Designing a minibinder against Klebsiella PilZ

The starting design is a 72-residue minibinder with two helices, and it has no well-defined position on its target, the Klebsiella pilus assembly protein PilZ. Every structure and outcome here is a computer prediction, not a measurement.

Target sequence: MVQRRRDPRFRLRHEHEFFCHGRHKNGENYLFEIKDISDGGCALMTRSPNLKFLSHNAILKNAILALAEYGEITVDLVIKNVVMVTLDDNEKSDSYYQISCQFKFRHLDNKKRIEKVLLDLIMEAKRKKRV

Starting binder: MSREEKRRKRLKKIRTRVRPLRFTVDSIEEVAAKMRKSKDKKRNAELLEQYLYLIEIARQLIERIRKVAEEL

The two are predicted to dock like this:
């Protein structure tokens, strides 16, 4: 078994509201919420049925991470997994799709920007707990 | 954090959410145009679902902007 290094993932809270959006080469727009983020990838969420282009190892080129006050960072996303999550505790079952992605950076500057965002998020979370 | 720093950060939160809101509105317009031209029942059902999802995201962004503005 090959041991892969796990990147620490920062779980985003409601007030962050980070998004991933872009245009697939087939002409369709997409918009996903970002549920967590690390320096190597992210988990996205959508309730949209427009998932036809999200097969394993498919690449979303030039996806835009809209990270609120941190601005926008362009990355390529490699789709690793798409799972339907069903909320079993509801009488009306709500479902959404969770999409696991790895980043591919065309430019090292964008990798460094994500690392800085993660550091800032971690430091902000620690500061709030100390108060 | 000073009161002015908190206010500046909240104004920045508003500004940076306007960008995805603009993209969302542009996407809604594109989907609506596709729906007007399409006669394929299956495609129109998929476009309608995408349309409604985009509207929900726009509502969430507007609501977030409103809540941040109320705290100014």
């Amino acid at each position: 078994m090959v041991q892969r290094r796990r990147d620490p993932r920062f779980r985003l809270r409601h007030e962050h509201e980070f998004f991933c959006h872009g245009r697939h080469k087939n002409g369709e727009n997409y918009l996903f919420e970002i549920k967590d983020i690390s320096d190597g990838g992210c988990a996205l969420m959508t309730r949209s049925p427009n998932l036809k282009f999200l097969s394993h190892n498919a690449i979303l080129k030039n996806a835009i991470l809209a990270l609120a006050e941190y601005g926008e960072i362009t990355v390529d996303l490699v789709i690793k997994n798409v799972v339907m999550v069903t909320l079993d505790d509801n009488e009306k079952s709500d479902s959404y799709y969770q999409i696991s992605c790895q980043f591919k950076f065309r430019h090292l500057d964008n990798k460094k920007r994500i690392e800085k965002v993660l550091l800032d998020l971690i430091m902000e979370a620690k500061r709030k707990k100390r108060v | 954090m000073s009161r002015e720093e908190k206010r500046r950060k909240r104004l920045k939160k508003i500004r940076t959410r306007v960008r995805p809101l603009r993209f969302t509105v542009d996407s809604i317009e594109e989907v609506a145009a596709k729906m007007r031209k399409s006669k394929d029942k299956k495609r129109n059902a998929e476009l309608l679902e995408q349309y409604l999802y985009l509207i929900e995201i726009a509502r969430q962004l507007i609501e977030r902007i409103r809540k941040v503005a109320e705290e100014l």

Each trial makes substitutions in the binder and is compared with the running best, initially the starting design.

What happens when Lys12, in the first helix, changes to Thr? Result: the prediction is about level. Thr12 rests against the target's Glu69, but this brings no clear advantage, and the starting design stays.

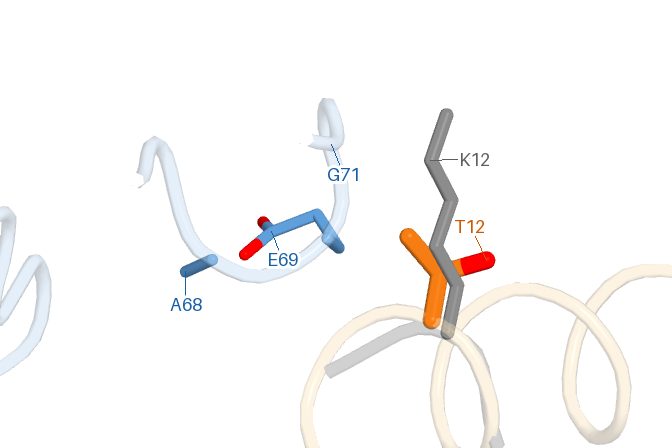
Lys12 to Thr near target Ala68, Glu69 and Gly71, with the old binder overlaid on the new pose, the old side chain gray, the new one orange and target residues blue. These views use one predicted model apiece and draw its polar contacts as dashes; the description keeps to bonds found in a majority of the models.

How does the binder fare with Arg19 to Gln in the first helix and Glu49 to Asp in the second? Result: it comes out behind in the prediction. Neither version docks convincingly, so contacts cannot explain the drop.

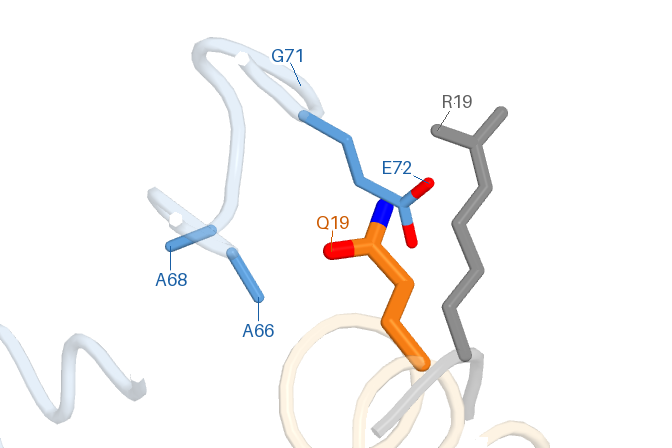
Arg19 to Gln, with target Ala66, Ala68, Gly71 and Glu72.

What about Phe23 to Pro, in the first helix? Result: the predicted effect is negative, and the placement remains uncertain. Proline removes an aromatic ring and a backbone hydrogen-bond donor, which may cost both packing surface and helix stability.

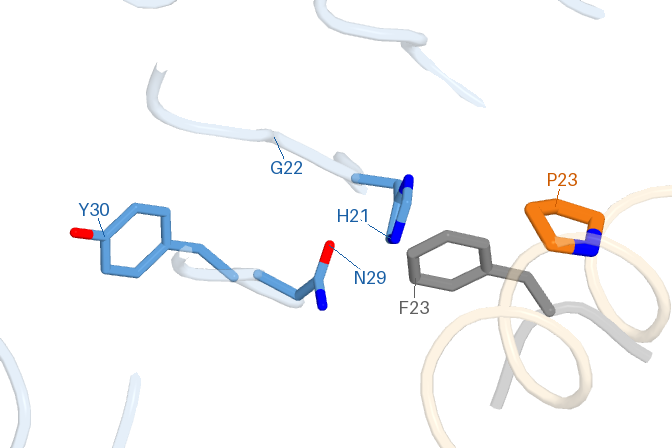
Phe23 to Pro, with target His21, Gly22, Asn29 and Tyr30.

What does Glu30 to Ile do, farther along that helix? Result: this design is inferior by the score. A charge gives way to a hydrophobic branch, but without a reliable pose the cause is unclear.

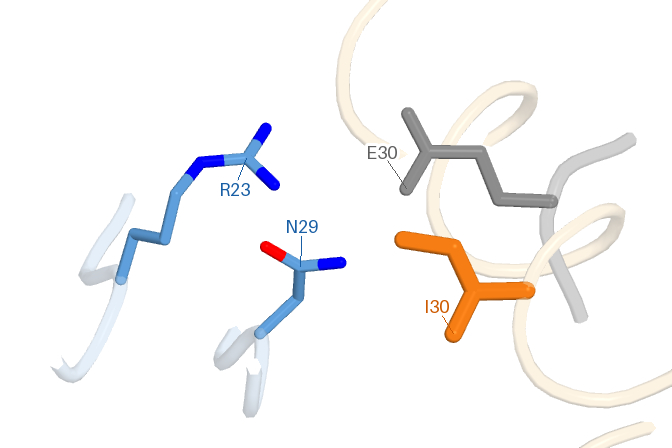
Glu30 to Ile, with target Arg23 and Asn29.

What follows from Glu49 to Gln and Gln50 to Asp, in the second helix? Result: the binder is more likely to bind, by the model, and becomes the running best. It now has a defined pose, with Gln49 hydrogen-bonded to the backbone of target Arg47, and Asp50 to target Ser48. These polar groups seem to anchor the helix on a target loop, though the credit cannot be divided.

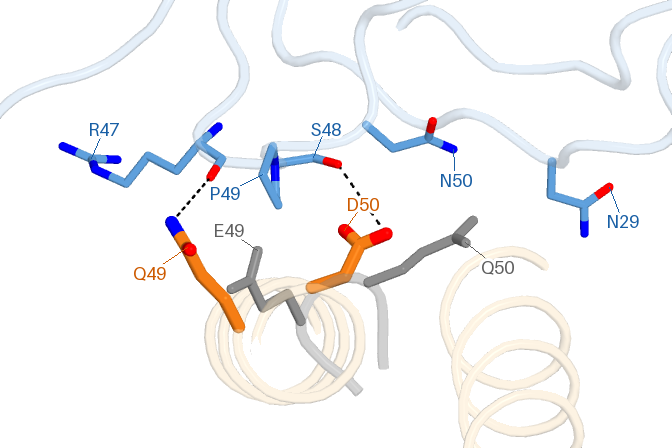
Glu49 to Gln and Gln50 to Asp, with target Arg47, Ser48 and Pro49.

How does Arg64 to Lys, later in the second helix, compare? Result: it falls behind in the prediction and is dropped. Arg64 packs against target Glu17 and forms a salt bridge with it, whereas the lysine version has no reliable pose. Lysine keeps the charge, so arginine's broad, flat tip may matter at this stage.

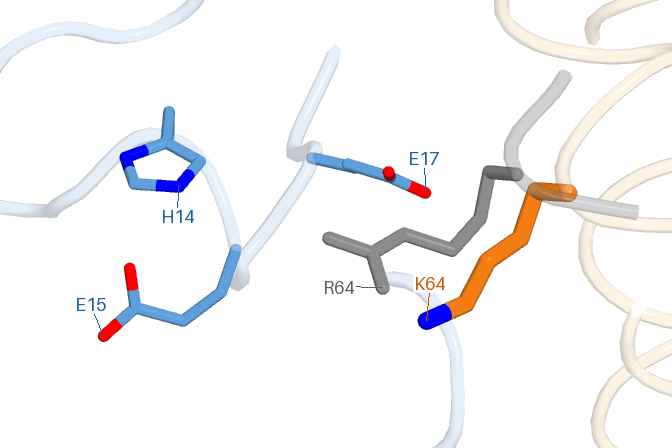
Arg64 to Lys, with target His14, Glu15 and Glu17.

What if Arg17 changes to His in the first helix and Gln60 to Arg in the second? Result: the pair is superior by the score and is carried forward. Binder position 17 trades salt bridges with target Glu17 and Glu69 for packing on target Ala68. Arg60, replacing a glutamine with no lasting contact, pairs with target Glu17 and Glu33. The binder's Arg64 loses its bridge to target Glu17, while its Ile57 gains contact with target Glu33. Positive charge may be better placed at 60, but neither substitution is tested alone.

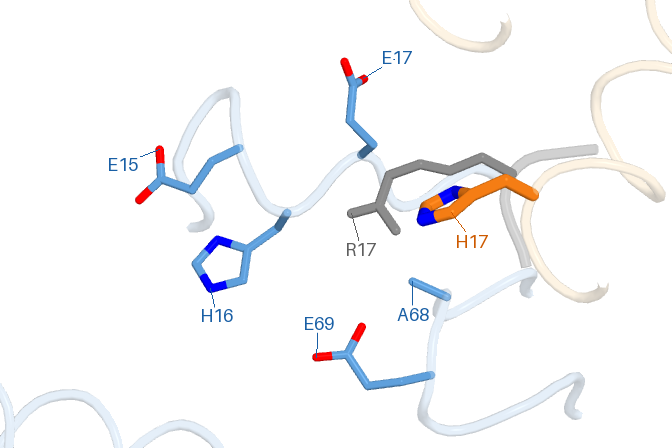
Arg17 to His, with target Glu17, Ala68 and Glu69.

What comes of Gln49 to Trp with Tyr53 to Lys, both in the second helix? Result: the predicted effect is strongly negative, and the defined pose disappears. Gln49 had bonded to the backbone of target Arg47 and touched Pro49, while Tyr53 had bonded to target Glu33 and lain against Thr46 and Arg47. Tryptophan may crowd the loop, or lysine may be repelled by target Arg47.

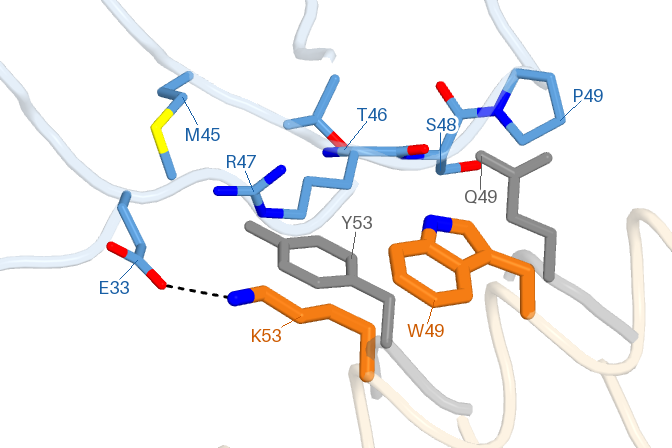
Gln49 to Trp and Tyr53 to Lys, with target Glu33, Thr46, Arg47 and Pro49.

And Leu61 to Glu, in the same helix? Result: the binder is far less likely to bind, by the model. Leu61 sits against target Phe19, and with glutamate no dependable pose remains. A charge is probably costly beside that nonpolar ring.

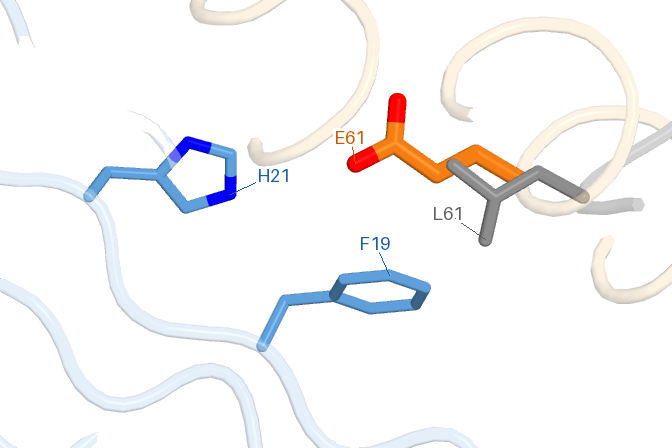
Leu61 to Glu, with target Phe19 and His21.

What is the effect of Asp50 to Thr? Result: it comes out ahead in the prediction and is the new running best. Threonine keeps the hydrogen bond to target Ser48 and also packs against it, plausibly a snugger fit. The binder's Arg64 gains contact with target Glu15, although its Thr16 and His17 let go of target Ala68.

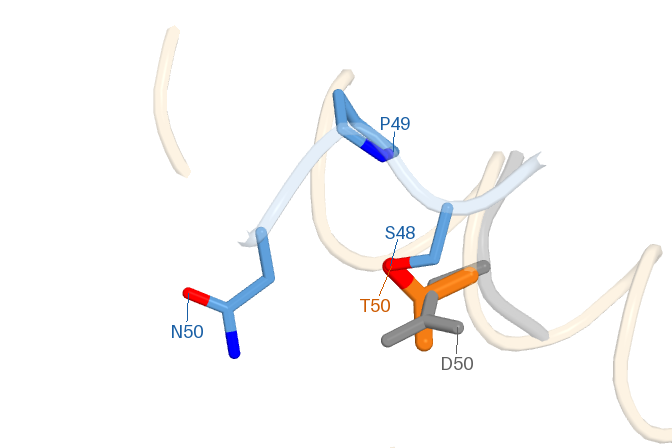
Asp50 to Thr, with target Ser48, Pro49 and Asn50.

How does Pro20 to Val, within the first helix, turn out? Result: it is far superior by the score and is kept. Proline only grazes target Phe19, whereas valine packs against it. The binder's Lys12, Lys13 and Thr16 gain contacts with target Glu69, Ala68 and Ala66 respectively, while its Arg64 loses a hydrogen bond to the backbone of target Glu15. Removing proline may let the helix lie closer along the target.

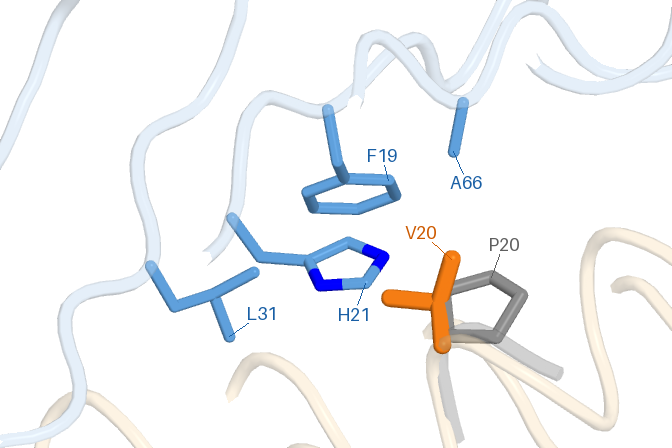
Pro20 to Val, with target Phe19, His21, Leu31 and Ala66.

What about Glu30 to Gln together with Gln49 to His? Result: the predicted effect is neutral, so the running best stands. Binder position 30 exchanges a salt bridge with target Arg23 for hydrogen bonds to the backbone of target Gly27 and Asn29, plus nearby packing. His49 reproduces glutamine's contacts with target Arg47 and Pro49, suggesting that either polar side chain serves.

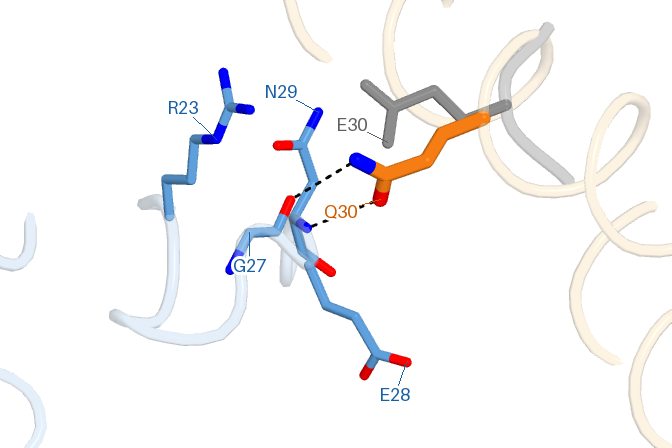
Glu30 to Gln, with target Arg23, Gly27, Glu28 and Asn29.

How does Glu30 to Ile fare alongside Glu46 to Leu, in the second helix? Result: the designs score about alike. Ile30 gives up the salt bridge and only brushes target Arg23 and Asn29, while Leu46 touches target Pro49 as glutamate does. The earlier penalty with Ile30 does not recur in this setting.

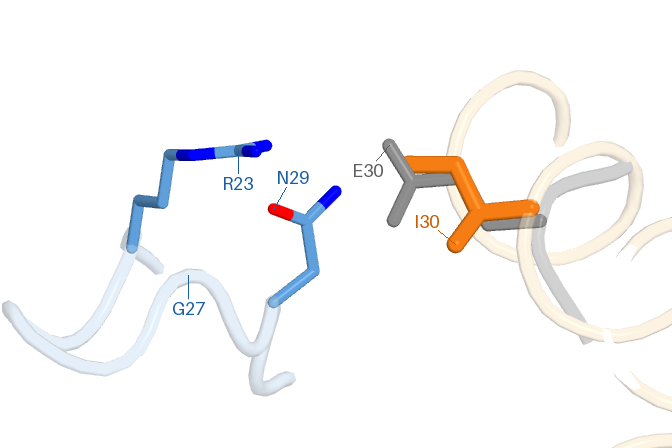
Glu30 to Ile, with target Arg23, Gly27 and Asn29.

What does Lys34 to Arg do, late in the first helix? Result: the binder is about as likely to bind, by the model. Both residues form a salt bridge with target Glu28, and arginine's added packing there brings no evident gain.

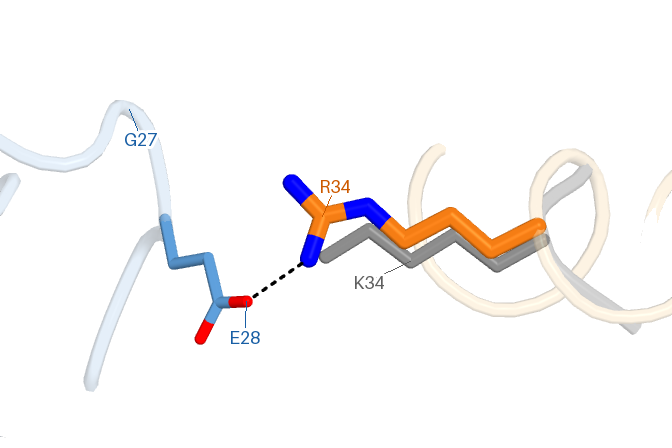
Lys34 to Arg, with target Gly27 and Glu28.

What happens with Val20 to Thr and Ser27 to Leu, both in the first helix? Result: the prediction is essentially unchanged. Threonine, shaped like valine, still meets target Phe19. Leu27 replaces a hydrogen bond to target Asn29 with packing on Asn29 and Tyr30. The binder's Glu30 switches from target Arg23 to Asn29, its Arg64 leaves target Glu15, and its Lys12 nears the like-charged target Arg113. Gains and losses may cancel.

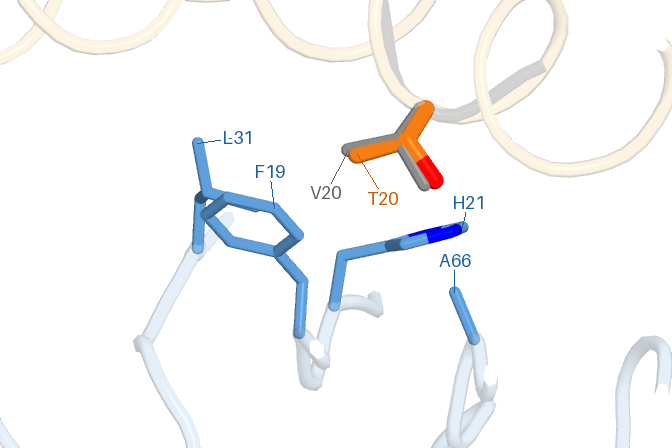
Val20 to Thr, with target Phe19, His21, Leu31 and Ala66.

What does Glu46 to Leu do alone? Result: it ties in the prediction. Either side chain leans on target Pro49, so the charge appears unimportant.

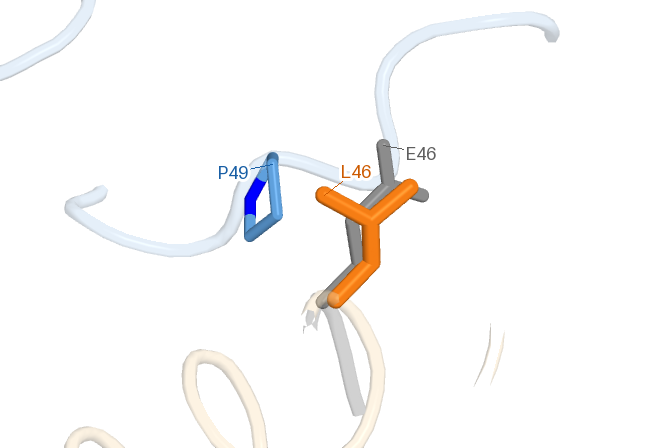
Glu46 to Leu, with target Pro49.

And His17 to Asn with Glu46 to Ser? Result: the predicted effect is negligible. Asn17 loses histidine's packing on target Ala68 and merely skims target Glu17, while Ser46 hardly reaches target Pro49. Both original contacts look dispensable.

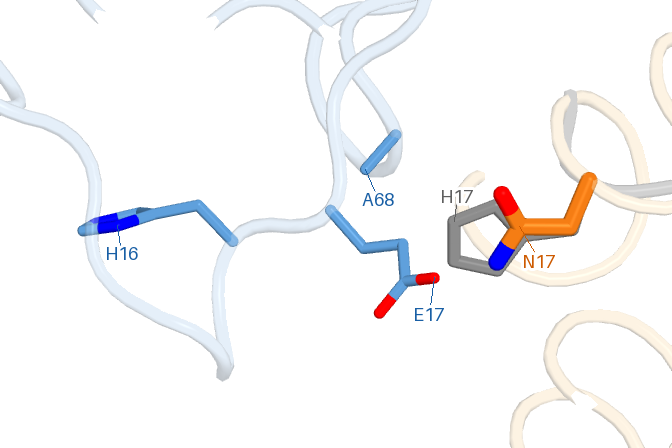
His17 to Asn, with target His16, Glu17 and Ala68.

How do Tyr53 to Asp and Arg64 to Tyr compare? Result: the pair is roughly equal by the score. Asp53 still touches target Arg47 but loses Thr46 and the bond to Glu33. Tyr64 keeps target Glu17 and exchanges Glu15 for Phe19. The binder also loses Gln49's bond to target Arg47 and Arg60's bridge to target Glu17. The new aromatic contact might compensate, but the contacts do not settle it.

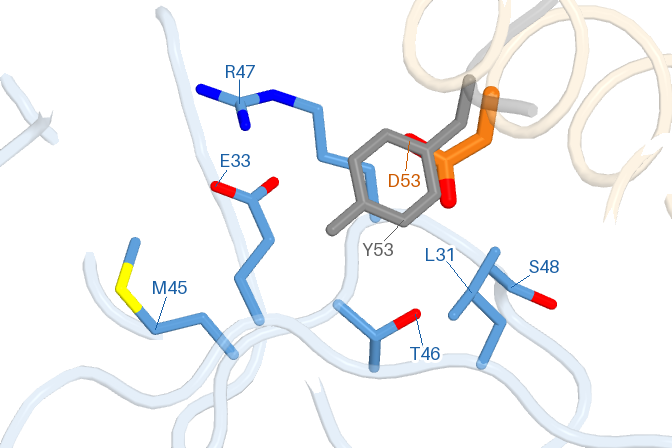
Tyr53 to Asp, with target Glu33, Thr46 and Arg47.

What follows from Arg19 to Gly with Ser38 to His, in the binder's connecting loop? Result: the model finds binding about equally likely. Glycine gives up a salt bridge with target Glu72, and the binder's Arg64 slips off target Glu15, while neither residue at 38 holds a contact. That bridge seems optional.

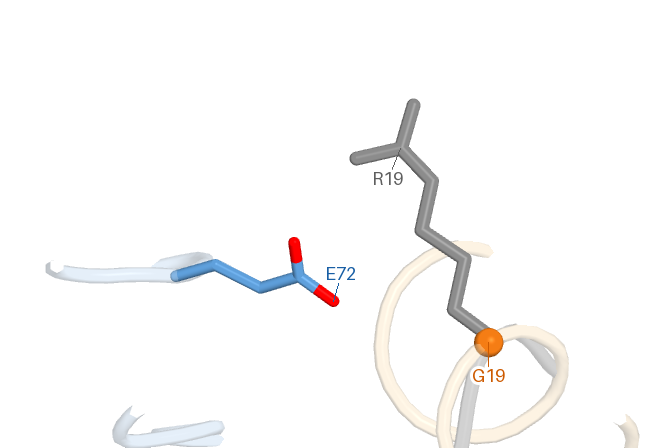
Arg19 to Gly, with target Glu72.

The overall best is the design reached with Pro20 to Val. It carries His17, Val20, Gln49, Thr50 and Arg60, has a confidently modelled interface, and comes out far ahead of the start in the prediction.

Final binder: MSREEKRRKRLKKIRTHVRVLRFTVDSIEEVAAKMRKSKDKKRNAELLQTYLYLIEIARRLIERIRKVAEEL

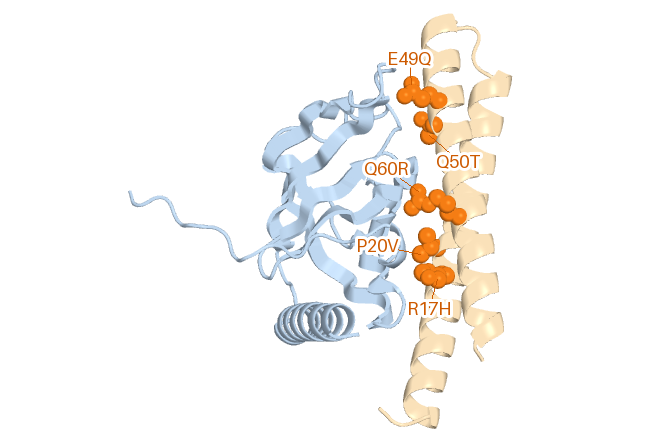
The final complex, with the target pale blue, the binder pale orange and side chains that differ from the start as orange spheres.

What does this target want? The predictions favor nonpolar cover for target Phe19 and Leu31, supplied by the binder's Val20, Leu54, Ile57 and Leu61, with Phe23 lying on the neighbouring target strands. Position 20 suits a small branched side chain, and 61 a hydrophobic one. At the target loop from Arg47 to Pro49, they favor hydrogen-bonding residues: Gln or His at binder position 49 and Thr at 50. Arg60 suits the acidic target Glu17 and Glu33.

Binder positions 17, 19, 30, 34 and 46 appear tolerant once the pose is established, and 53 and 64 can change together. The predictions argue against proline at 20 or 23, glutamate at 61, Trp49 combined with Lys53 and, in the setting tried, lysine at 64.